# Editing a nanobody against an ArsR/SmtB regulator

The target is a transcription factor of the ArsR/SmtB metalloregulator family, from Pseudomonadota. The site is mostly helical, with adjoining loops and strands, and mixes charged and nonpolar side chains.

Target sequence: MGALTDRERAHETARFLKVLANENRLMVLCSLNDGELTVGALHQRVPLSQSALSQHLAVLRREGFVITRREAQTIYYRIAEPRVHQLMPVVCDLFSDPT

Starting nanobody: QVQLQESGGGSVQAGGSLTLSCAASGYTFEDLYFGWFRQAPGKENEGVAAIGRFRFFTTYADSVKGRFTISRDNAKDTVYLRMNSLKPEDTAIYYCASWEIDLDTDRVEYYWGQGTQVTVSS

Structure prediction before any mutation:
């Protein structure tokens, strides 16, 4: 099972974009552009309750966009998906405040 | 309902290899995400590897990257974890898991296998 069909590729691409089409998840991913962050650091940057942030992080993790690592008692989130790594700097910069 | 059954666990010497299998039933296999999780004695459950629909993405815990490979065979409704260069620290009960993500509600729904023991002796 090597290459995807054109239809399967379009389906997966549409799913990928659908995950990104959420303002809260976009803020999380833009916050992670420059490296990994703890949940606490993310909470400082994304204006959500802890439970709402946790829910969006679960979606991102289970869609494969982010992964965690544990160091002692601390959990770090980072972008794991290569396509998200490539896309998010462009998206976040493109829709920045106009100059 | 999704049902998952692990097999392929056992005992092996350090440096050895094992391949775990997870047979899935009760659903459309290709629509599901899959992962392997493990729990060592006295430790919390940790994610080991995950694979997306149509094998479009894979992720690995840093501790297993380069040594473990997750794969899926949609024709056989089976997910695999090939474990190479095994270390005593890899000793744990390994669980197959599957999930669905509803992007309209942002809910993740999990299904779990019973687990299979892997023991790596030095």
């Amino acid at each position: 099972m090597g290459a995807l069909t054109d239809r399967e590729r379009a389906h997966e691409t549409a799913r990928f974009l659908k995950v990104l089409a959420n303002e809260n998840r976009l803020m999380v991913l833009c916050s992670l552009n420059d490296g990994e962050l703890t949940v606490g650091a993310l909470h400082q940057r994304v204006p959500l309750s802890q439970s709402a942030l946790s829910q969006h992080l679960a979606v991102l993790r289970r869609e494969g966009f982010v992964i965690t690592r544990r160091e002692a008692q601390t959990i770090y989130y980072r972008i794991a998906e290569p396509r998200v790594h490539q896309l998010m700097p462009v998206v976040c910069d493109l829709f920045s405040d106009p100059t | 309902q999704v049902q998952l059954q692990e097999s392929g666990g056992g005992s092996v010497q350090a440096g050895g290899s094992l391949t775990l299998s997870c047979a899935a039933s009760g659903y459309t296999f290709e629509d599901l995400y899959f992962g392997w999780f493990r729990q060592a004695p006295g430790k919390e459950n940790e994610g080991v590897a995950a694979i997306g629909r149509f094998r479009f993405f894979t992720t690995y815990a840093d501790s297993v990257k380069g040594r473990f490979t997750i794969s899926r065979d949609n024709a056989k409704d089976t997910v695999y974890l090939r474990m190479n260069s095994l270390k005593p620290e890899d000793t744990a009960i390994y669980y197959c898991a599957s999930w669905e993500i509803d992007l309209d509600t942002d809910r993740v729904e999990y299904y779990w296998g019973q687990g299979t023991q892997v023991t790596v002796s030095s």

Structures and outcomes are computed rather than measured, with each effect resting on how a modelled interface is rated. Numbering is sequential along each chain and follows no antibody scheme. Every edit is to the binder, and each variant is built from and compared with the best design so far, called the reference.

## The CDR2 and CDR3 loops

Do tyrosines in place of Phe57 and Glu109 do anything to binding at all?

Yes, they are predicted to strengthen it. Tyr57 lies against target Glu63 and Gly64, as phenylalanine did, and adds a hydrogen bond to target Arg83. Position 109 has no lasting contact either way, while binder Arg53 and Tyr110 lose hydrogen bonds. The hydroxyl at 57 may explain the gain, though neither edit is tested alone. Both enter the reference.

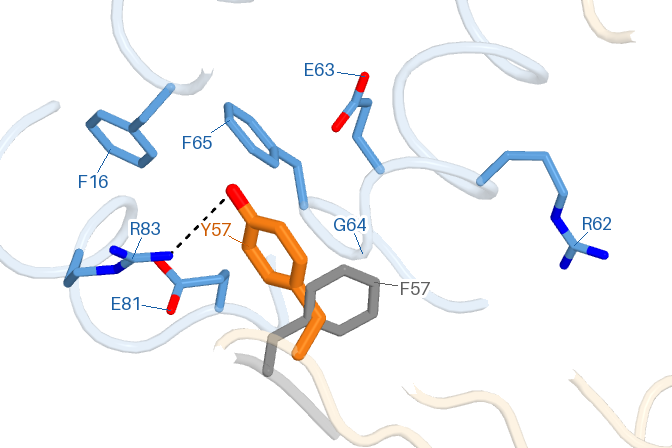
Tyrosine (orange) in place of Phe57 (gray), with target residues including Glu63, Gly64 and Arg83 in blue. Throughout, dashed lines are the polar contacts of just the one model drawn; the text goes by what most predictions agree on, which may be fewer bonds.

Does tyrosine in place of Val108, with histidine in place of Tyr110, weaken or strengthen binding?

It greatly weakens predicted binding, and no reliable pose emerges. In the reference, Val108 nestles against target Ala58, Val59 and Arg62, and binder Tyr110 leans on the same arginine. A ring at 108 may crowd this helix, and histidine may cover the arginine less well.

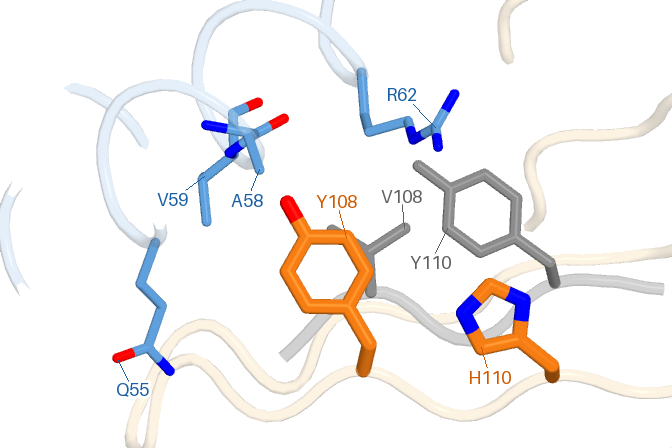
Tyrosine in place of Val108 and histidine in place of Tyr110, near target Ala58, Val59 and Arg62.

How does a variant with phenylalanine in place of Leu103 and arginine in place of Val108 compare with the reference?

It is expected to fall far short, and its placement is uncertain. Leu103 in CDR3 rests on target Arg15, Lys18 and Val19, whose hydrocarbon portions suit leucine. A rigid ring may fit poorly there, while Arg108 would bring positive charge toward target Arg62.

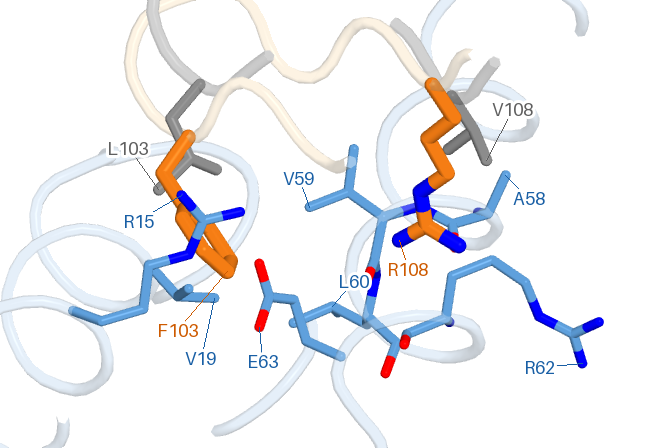
Phenylalanine in place of Leu103 and arginine in place of Val108, overlaid on the reference pose near target Val19 and Arg62.

Does lysine in place of Tyr33, with phenylalanine in place of Val108, weaken the interaction?

Yes, the modelled interaction weakens sharply, leaving no trustworthy structure. Tyr33 in CDR1 both touches and hydrogen-bonds to target Glu63. Lysine could pair with that acid, but lacks the ring's flat surface. Bulk at 108 is again a suspect.

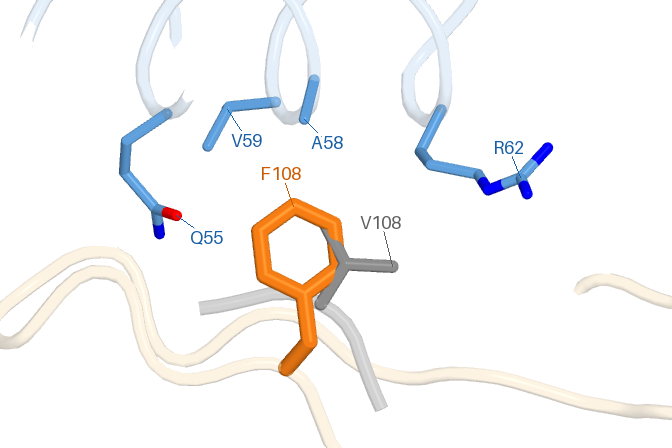
Phenylalanine in place of Val108, beside target Ala58, Val59 and Arg62.

Does arginine in place of Tyr57, also with phenylalanine in place of Val108, change binding at all?

Yes, predicted binding drops steeply, and the pose is unresolved. Arginine would put a like charge near target Arg83, the hydrogen-bond partner of binder Tyr57. Every variant enlarging Val108 has fared badly, which suggests limited room, although each carries another edit.

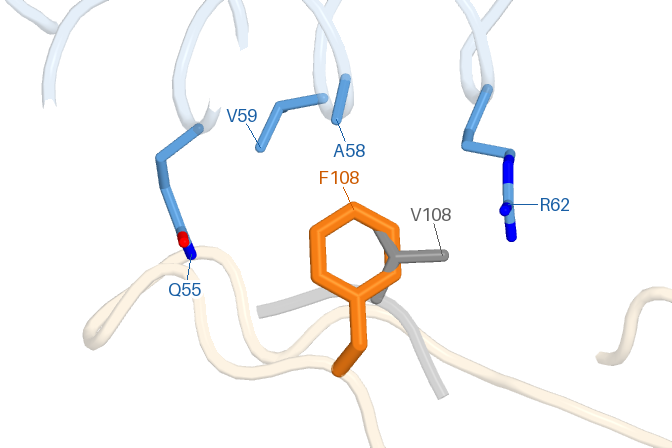
Phenylalanine in place of Val108, with target Gln55, Ala58, Val59 and Arg62.

Is binding weaker or stronger with valine in place of Ile101 and glutamate in place of Tyr110?

It is computed to be much weaker, with no dependable pose. Ile101 in CDR3 sits against target Val59, Arg62 and Glu63, and its backbone hydrogen-bonds to target Arg15. Valine trims that side chain, while glutamate removes the ring lying on target Arg62. Either loss could matter.

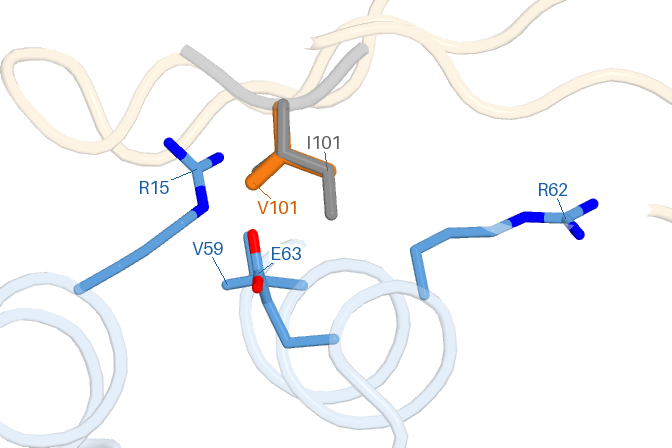
Valine in place of Ile101, among target Arg15, Val59, Arg62 and Glu63.

How does the binder fare with asparagine in place of Tyr33 and arginine in place of Leu103?

It is predicted to trail the reference badly and cannot be placed with confidence. Asparagine may be too short to reach target Glu63 as tyrosine does, and target Arg15 and Lys18 may repel an arginine where they accommodate leucine.

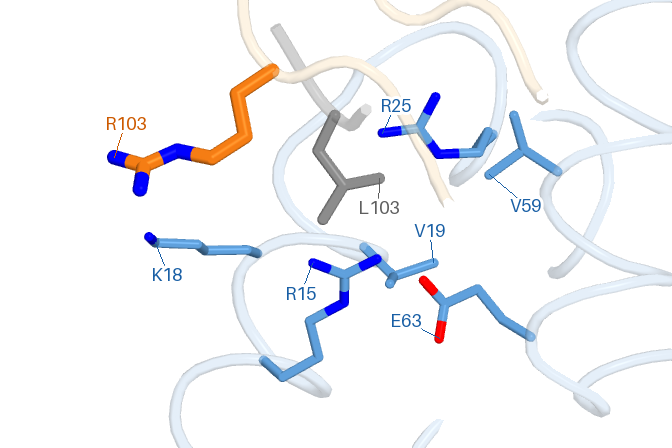
Arginine in place of Leu103, overlaid on the reference pose near target Arg15, Lys18 and Val19.

## Around binder positions 52 to 55

Do asparagine in place of Arg53 and tyrosine in place of Arg55 weaken the interaction?

Yes, severely in the prediction, which settles on no clear pose. In the reference, Arg53 forms a salt bridge with target Glu12, and Arg55 touches target Met1. Removing both CDR2 charges may cost attraction to nearby acids. The first variant remains the reference.

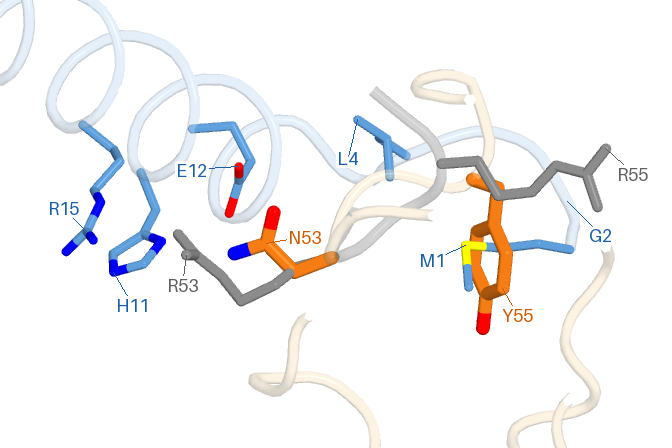
Asparagine in place of Arg53 and tyrosine in place of Arg55, overlaid on the reference pose near target Met1 and Glu12.

Does tyrosine in place of Gly52, with valine in place of Ile101, make any difference to binding?

Yes, predicted binding becomes much stronger. Gly52 had no stable contact, whereas Tyr52 covers target Glu63 and Gly64 and hydrogen-bonds to the backbone of target Arg61. Binder Tyr57 gains hydrogen bonds to the target backbone at Gly64 and Glu81, and meets target Pro82. Val101 keeps isoleucine's contacts.

The new ring, apparently filling unused space, is the likelier contributor, though it is not tested alone. Valine's acceptance here also casts suspicion on Glu110 in the earlier pairing. Both edits carry forward.

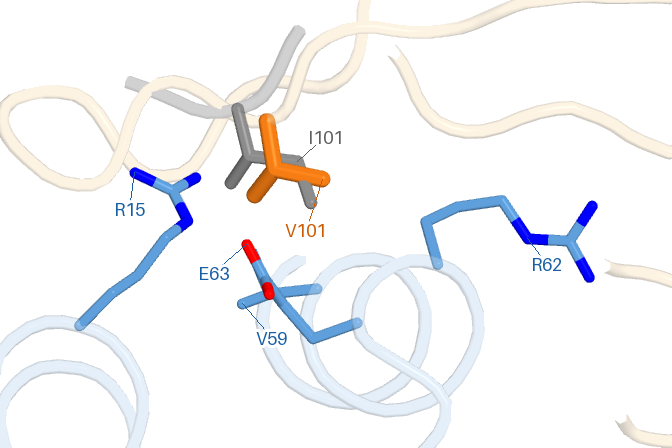
Valine in place of Ile101, beside target Arg15, Val59, Arg62 and Glu63.

Do arginine in place of Tyr52 and isoleucine in place of Asp106 weaken or strengthen binding?

They are expected to weaken it. Arg52 forms salt bridges with target Glu12 and Glu63, but gives up the ring's packing and approaches positively charged target Arg15. In CDR3, Ile106 touches target Gln55 and His56 but loses aspartate's salt bridge to target Arg25. Binder Arg53 also loses its bridge, so the new charge pairs seem not to repay their cost.

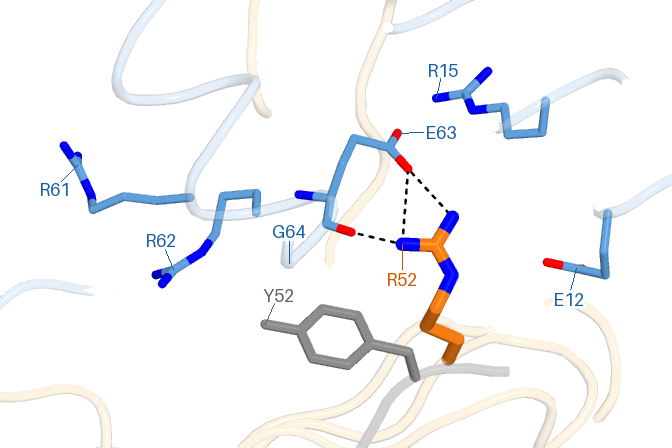
Arginine in place of Tyr52, near target Glu12, Arg15 and Glu63.

How does a variant with tyrosine in place of Phe54 and leucine in place of Val101 measure up?

It is predicted to do far worse than the reference, with no credible pose. Phe54 contacts target Leu4 and Glu12, where an added hydroxyl might be awkward. Leucine branches farther from the backbone than valine or isoleucine, and may fit poorly against target Val59, Arg62 and Glu63.

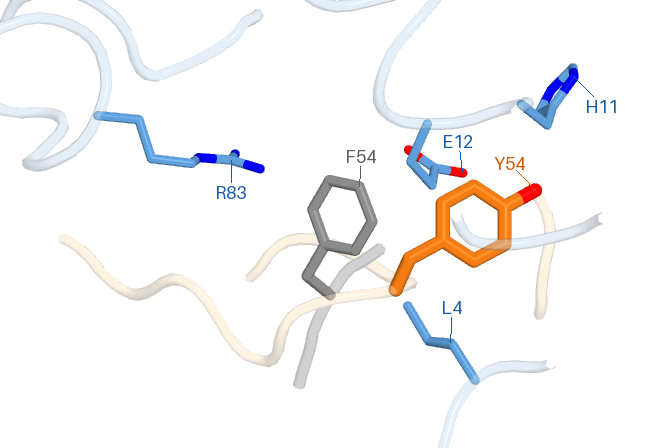
Tyrosine in place of Phe54, overlaid on the reference pose near target Leu4 and Glu12.

## The middle of CDR3

Does tyrosine in place of Leu103, with glycine in place of Asp104, weaken the interaction?

Yes, the computed interaction is far weaker and its geometry uncertain. Glycine removes a salt bridge to target Lys18 and may loosen the loop. Tyrosine brings a larger, more polar group to leucine's seat beside target Val19.

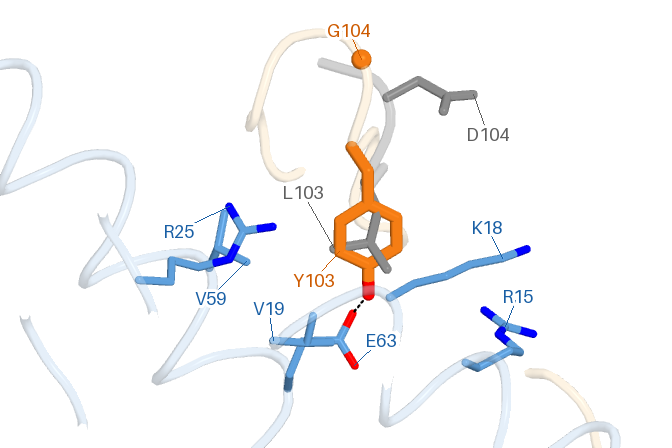
Tyrosine in place of Leu103 and glycine in place of Asp104, near target Arg15, Lys18 and Val19.

Do phenylalanine in place of Leu103 and glycine in place of Asp106 affect binding at all?

Yes, modelled binding falls heavily, again without a reliable structure. Glycine cannot reproduce aspartate's bridge to target Arg25 or its side-chain packing near target Gln55 and Val59. Every replacement of Leu103 has accompanied a large loss, suggesting that leucine's shape matters, though companion edits may share the blame.

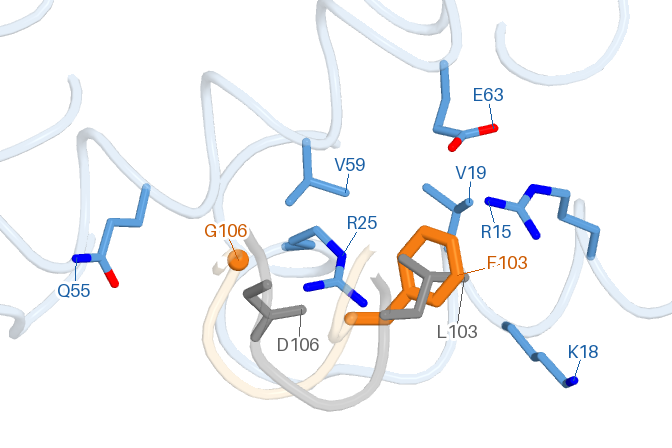
Phenylalanine in place of Leu103 and glycine in place of Asp106, near target Val19, Arg25 and Gln55.

## CDR2 and its neighbouring loops

Does glycine in place of Phe54, with tyrosine in place of Glu100, weaken or strengthen binding?

It strengthens predicted binding. Gly54 only grazes target Leu4 and Glu12, where the ring used to rest, and position 100 in CDR3 has no persistent contact before or after. In CDR1, Asp31 gains a hydrogen bond to target His11 and a salt bridge to target Arg15, while binder Tyr33 and Arg53 lose bonds to target Arg15 and Glu12, respectively. Contacts at the edited positions do not explain the gain; the loops may settle differently. Both edits join the reference.

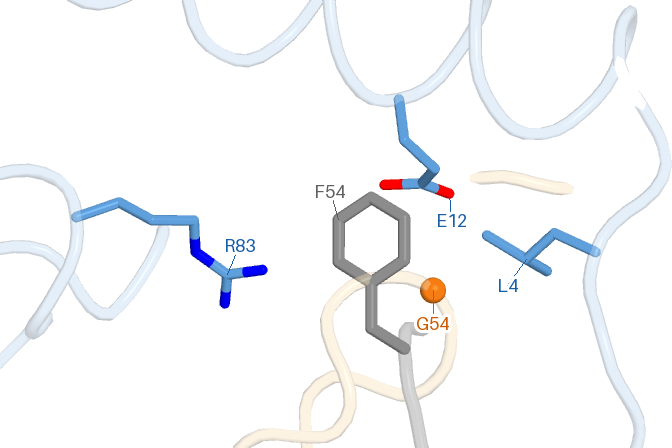
Glycine in place of Phe54, with target Leu4, Glu12 and Arg83.

How do asparagine in place of Tyr57 and glutamine in place of Val101 leave the binder relative to the reference?

Far behind, by prediction, and with no convincing pose. Tyr57 now hydrogen-bonds to the target backbone at Gly64, Ala80 and Glu81, a reach asparagine probably lacks. Glutamine puts a polar amide where valine meets nonpolar target Val59.

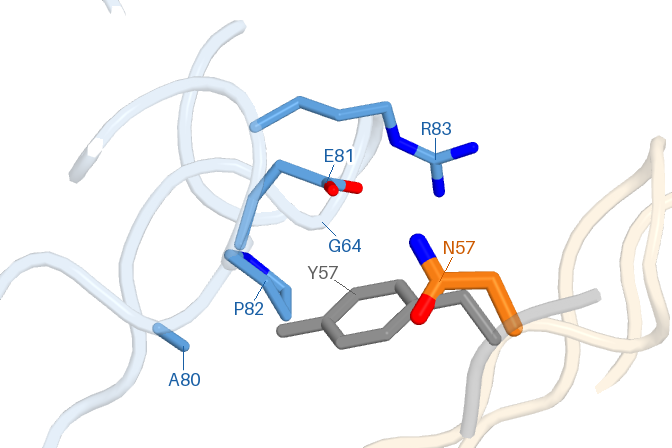
Asparagine in place of Tyr57, overlaid on the reference pose near target Gly64, Ala80 and Glu81.

Do asparagine in place of Tyr33 and serine in place of Arg55 weaken the interaction?

Yes, they are predicted to weaken it. In the reference both residues hold target Glu63, Tyr33 by a hydrogen bond and packing, Arg55 by a salt bridge. Asn33 merely brushes target Arg62, and Ser55 scarcely reaches target Arg83. Binder Asp31 also loses its contacts. The shorter side chains seem unable to span the gap, and neither edit is kept.

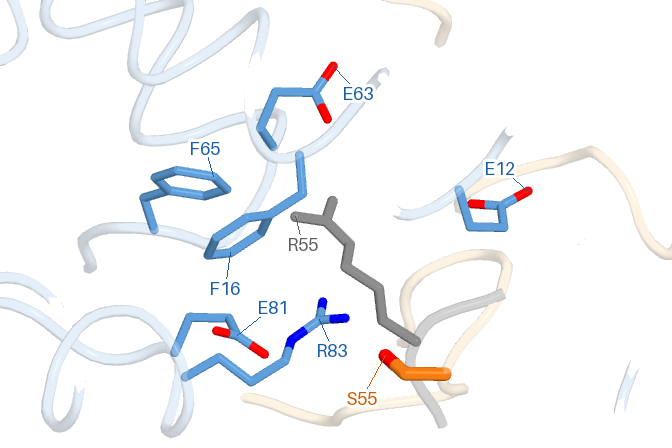
Serine in place of Arg55, near target Glu63 and Arg83.

## The whole interface

The best design is the variant that introduces Gly54 and Tyr100, and it also carries Tyr52, Tyr57, Val101 and Tyr109. It is predicted to bind far better than the starting nanobody.

Final sequence: QVQLQESGGGSVQAGGSLTLSCAASGYTFEDLYFGWFRQAPGKENEGVAAIYRGRFYTTYADSVKGRFTISRDNAKDTVYLRMNSLKPEDTAIYYCASWYVDLDTDRVYYYWGQGTQVTVSS

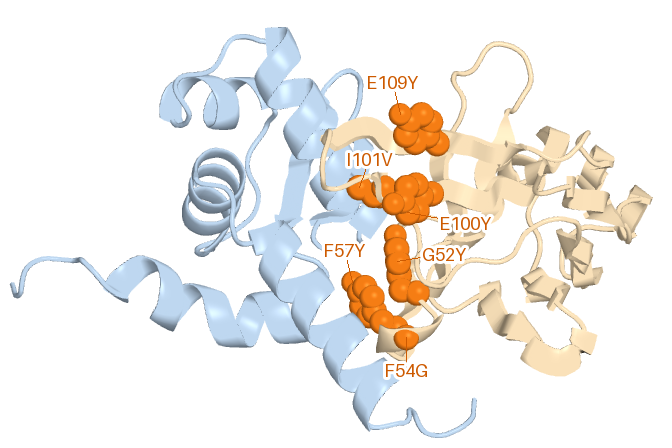
The final complex, with the target pale blue, the binder pale orange and side chains that differ from the start as orange spheres.

The predictions favor a binder that surrounds the target stretch from Arg61 to Gly64. Tyrosines at binder positions 33, 52 and 57 combine packing with hydrogen bonds, binder Arg55 pairs with target Glu63, and binder Trp99 and Tyr110 lie against target Arg62. In CDR3, aliphatic side chains suit the helical surface: valine or isoleucine at 101, leucine at 103 and valine at 108. Around these, binder Asp31, Asp104 and Asp106 pair with target Arg15, Lys18 and Arg25, respectively. Binder position 54 can do without a ring, at least alongside Tyr100.

The predictions disfavor rings or arginine at binder positions 103 and 108, leucine or glutamine at 101, shorter replacements for the contacting tyrosines, and removal of the salt-bridging CDR3 aspartates. Because the edits all come in pairs, each single-position preference remains an inference.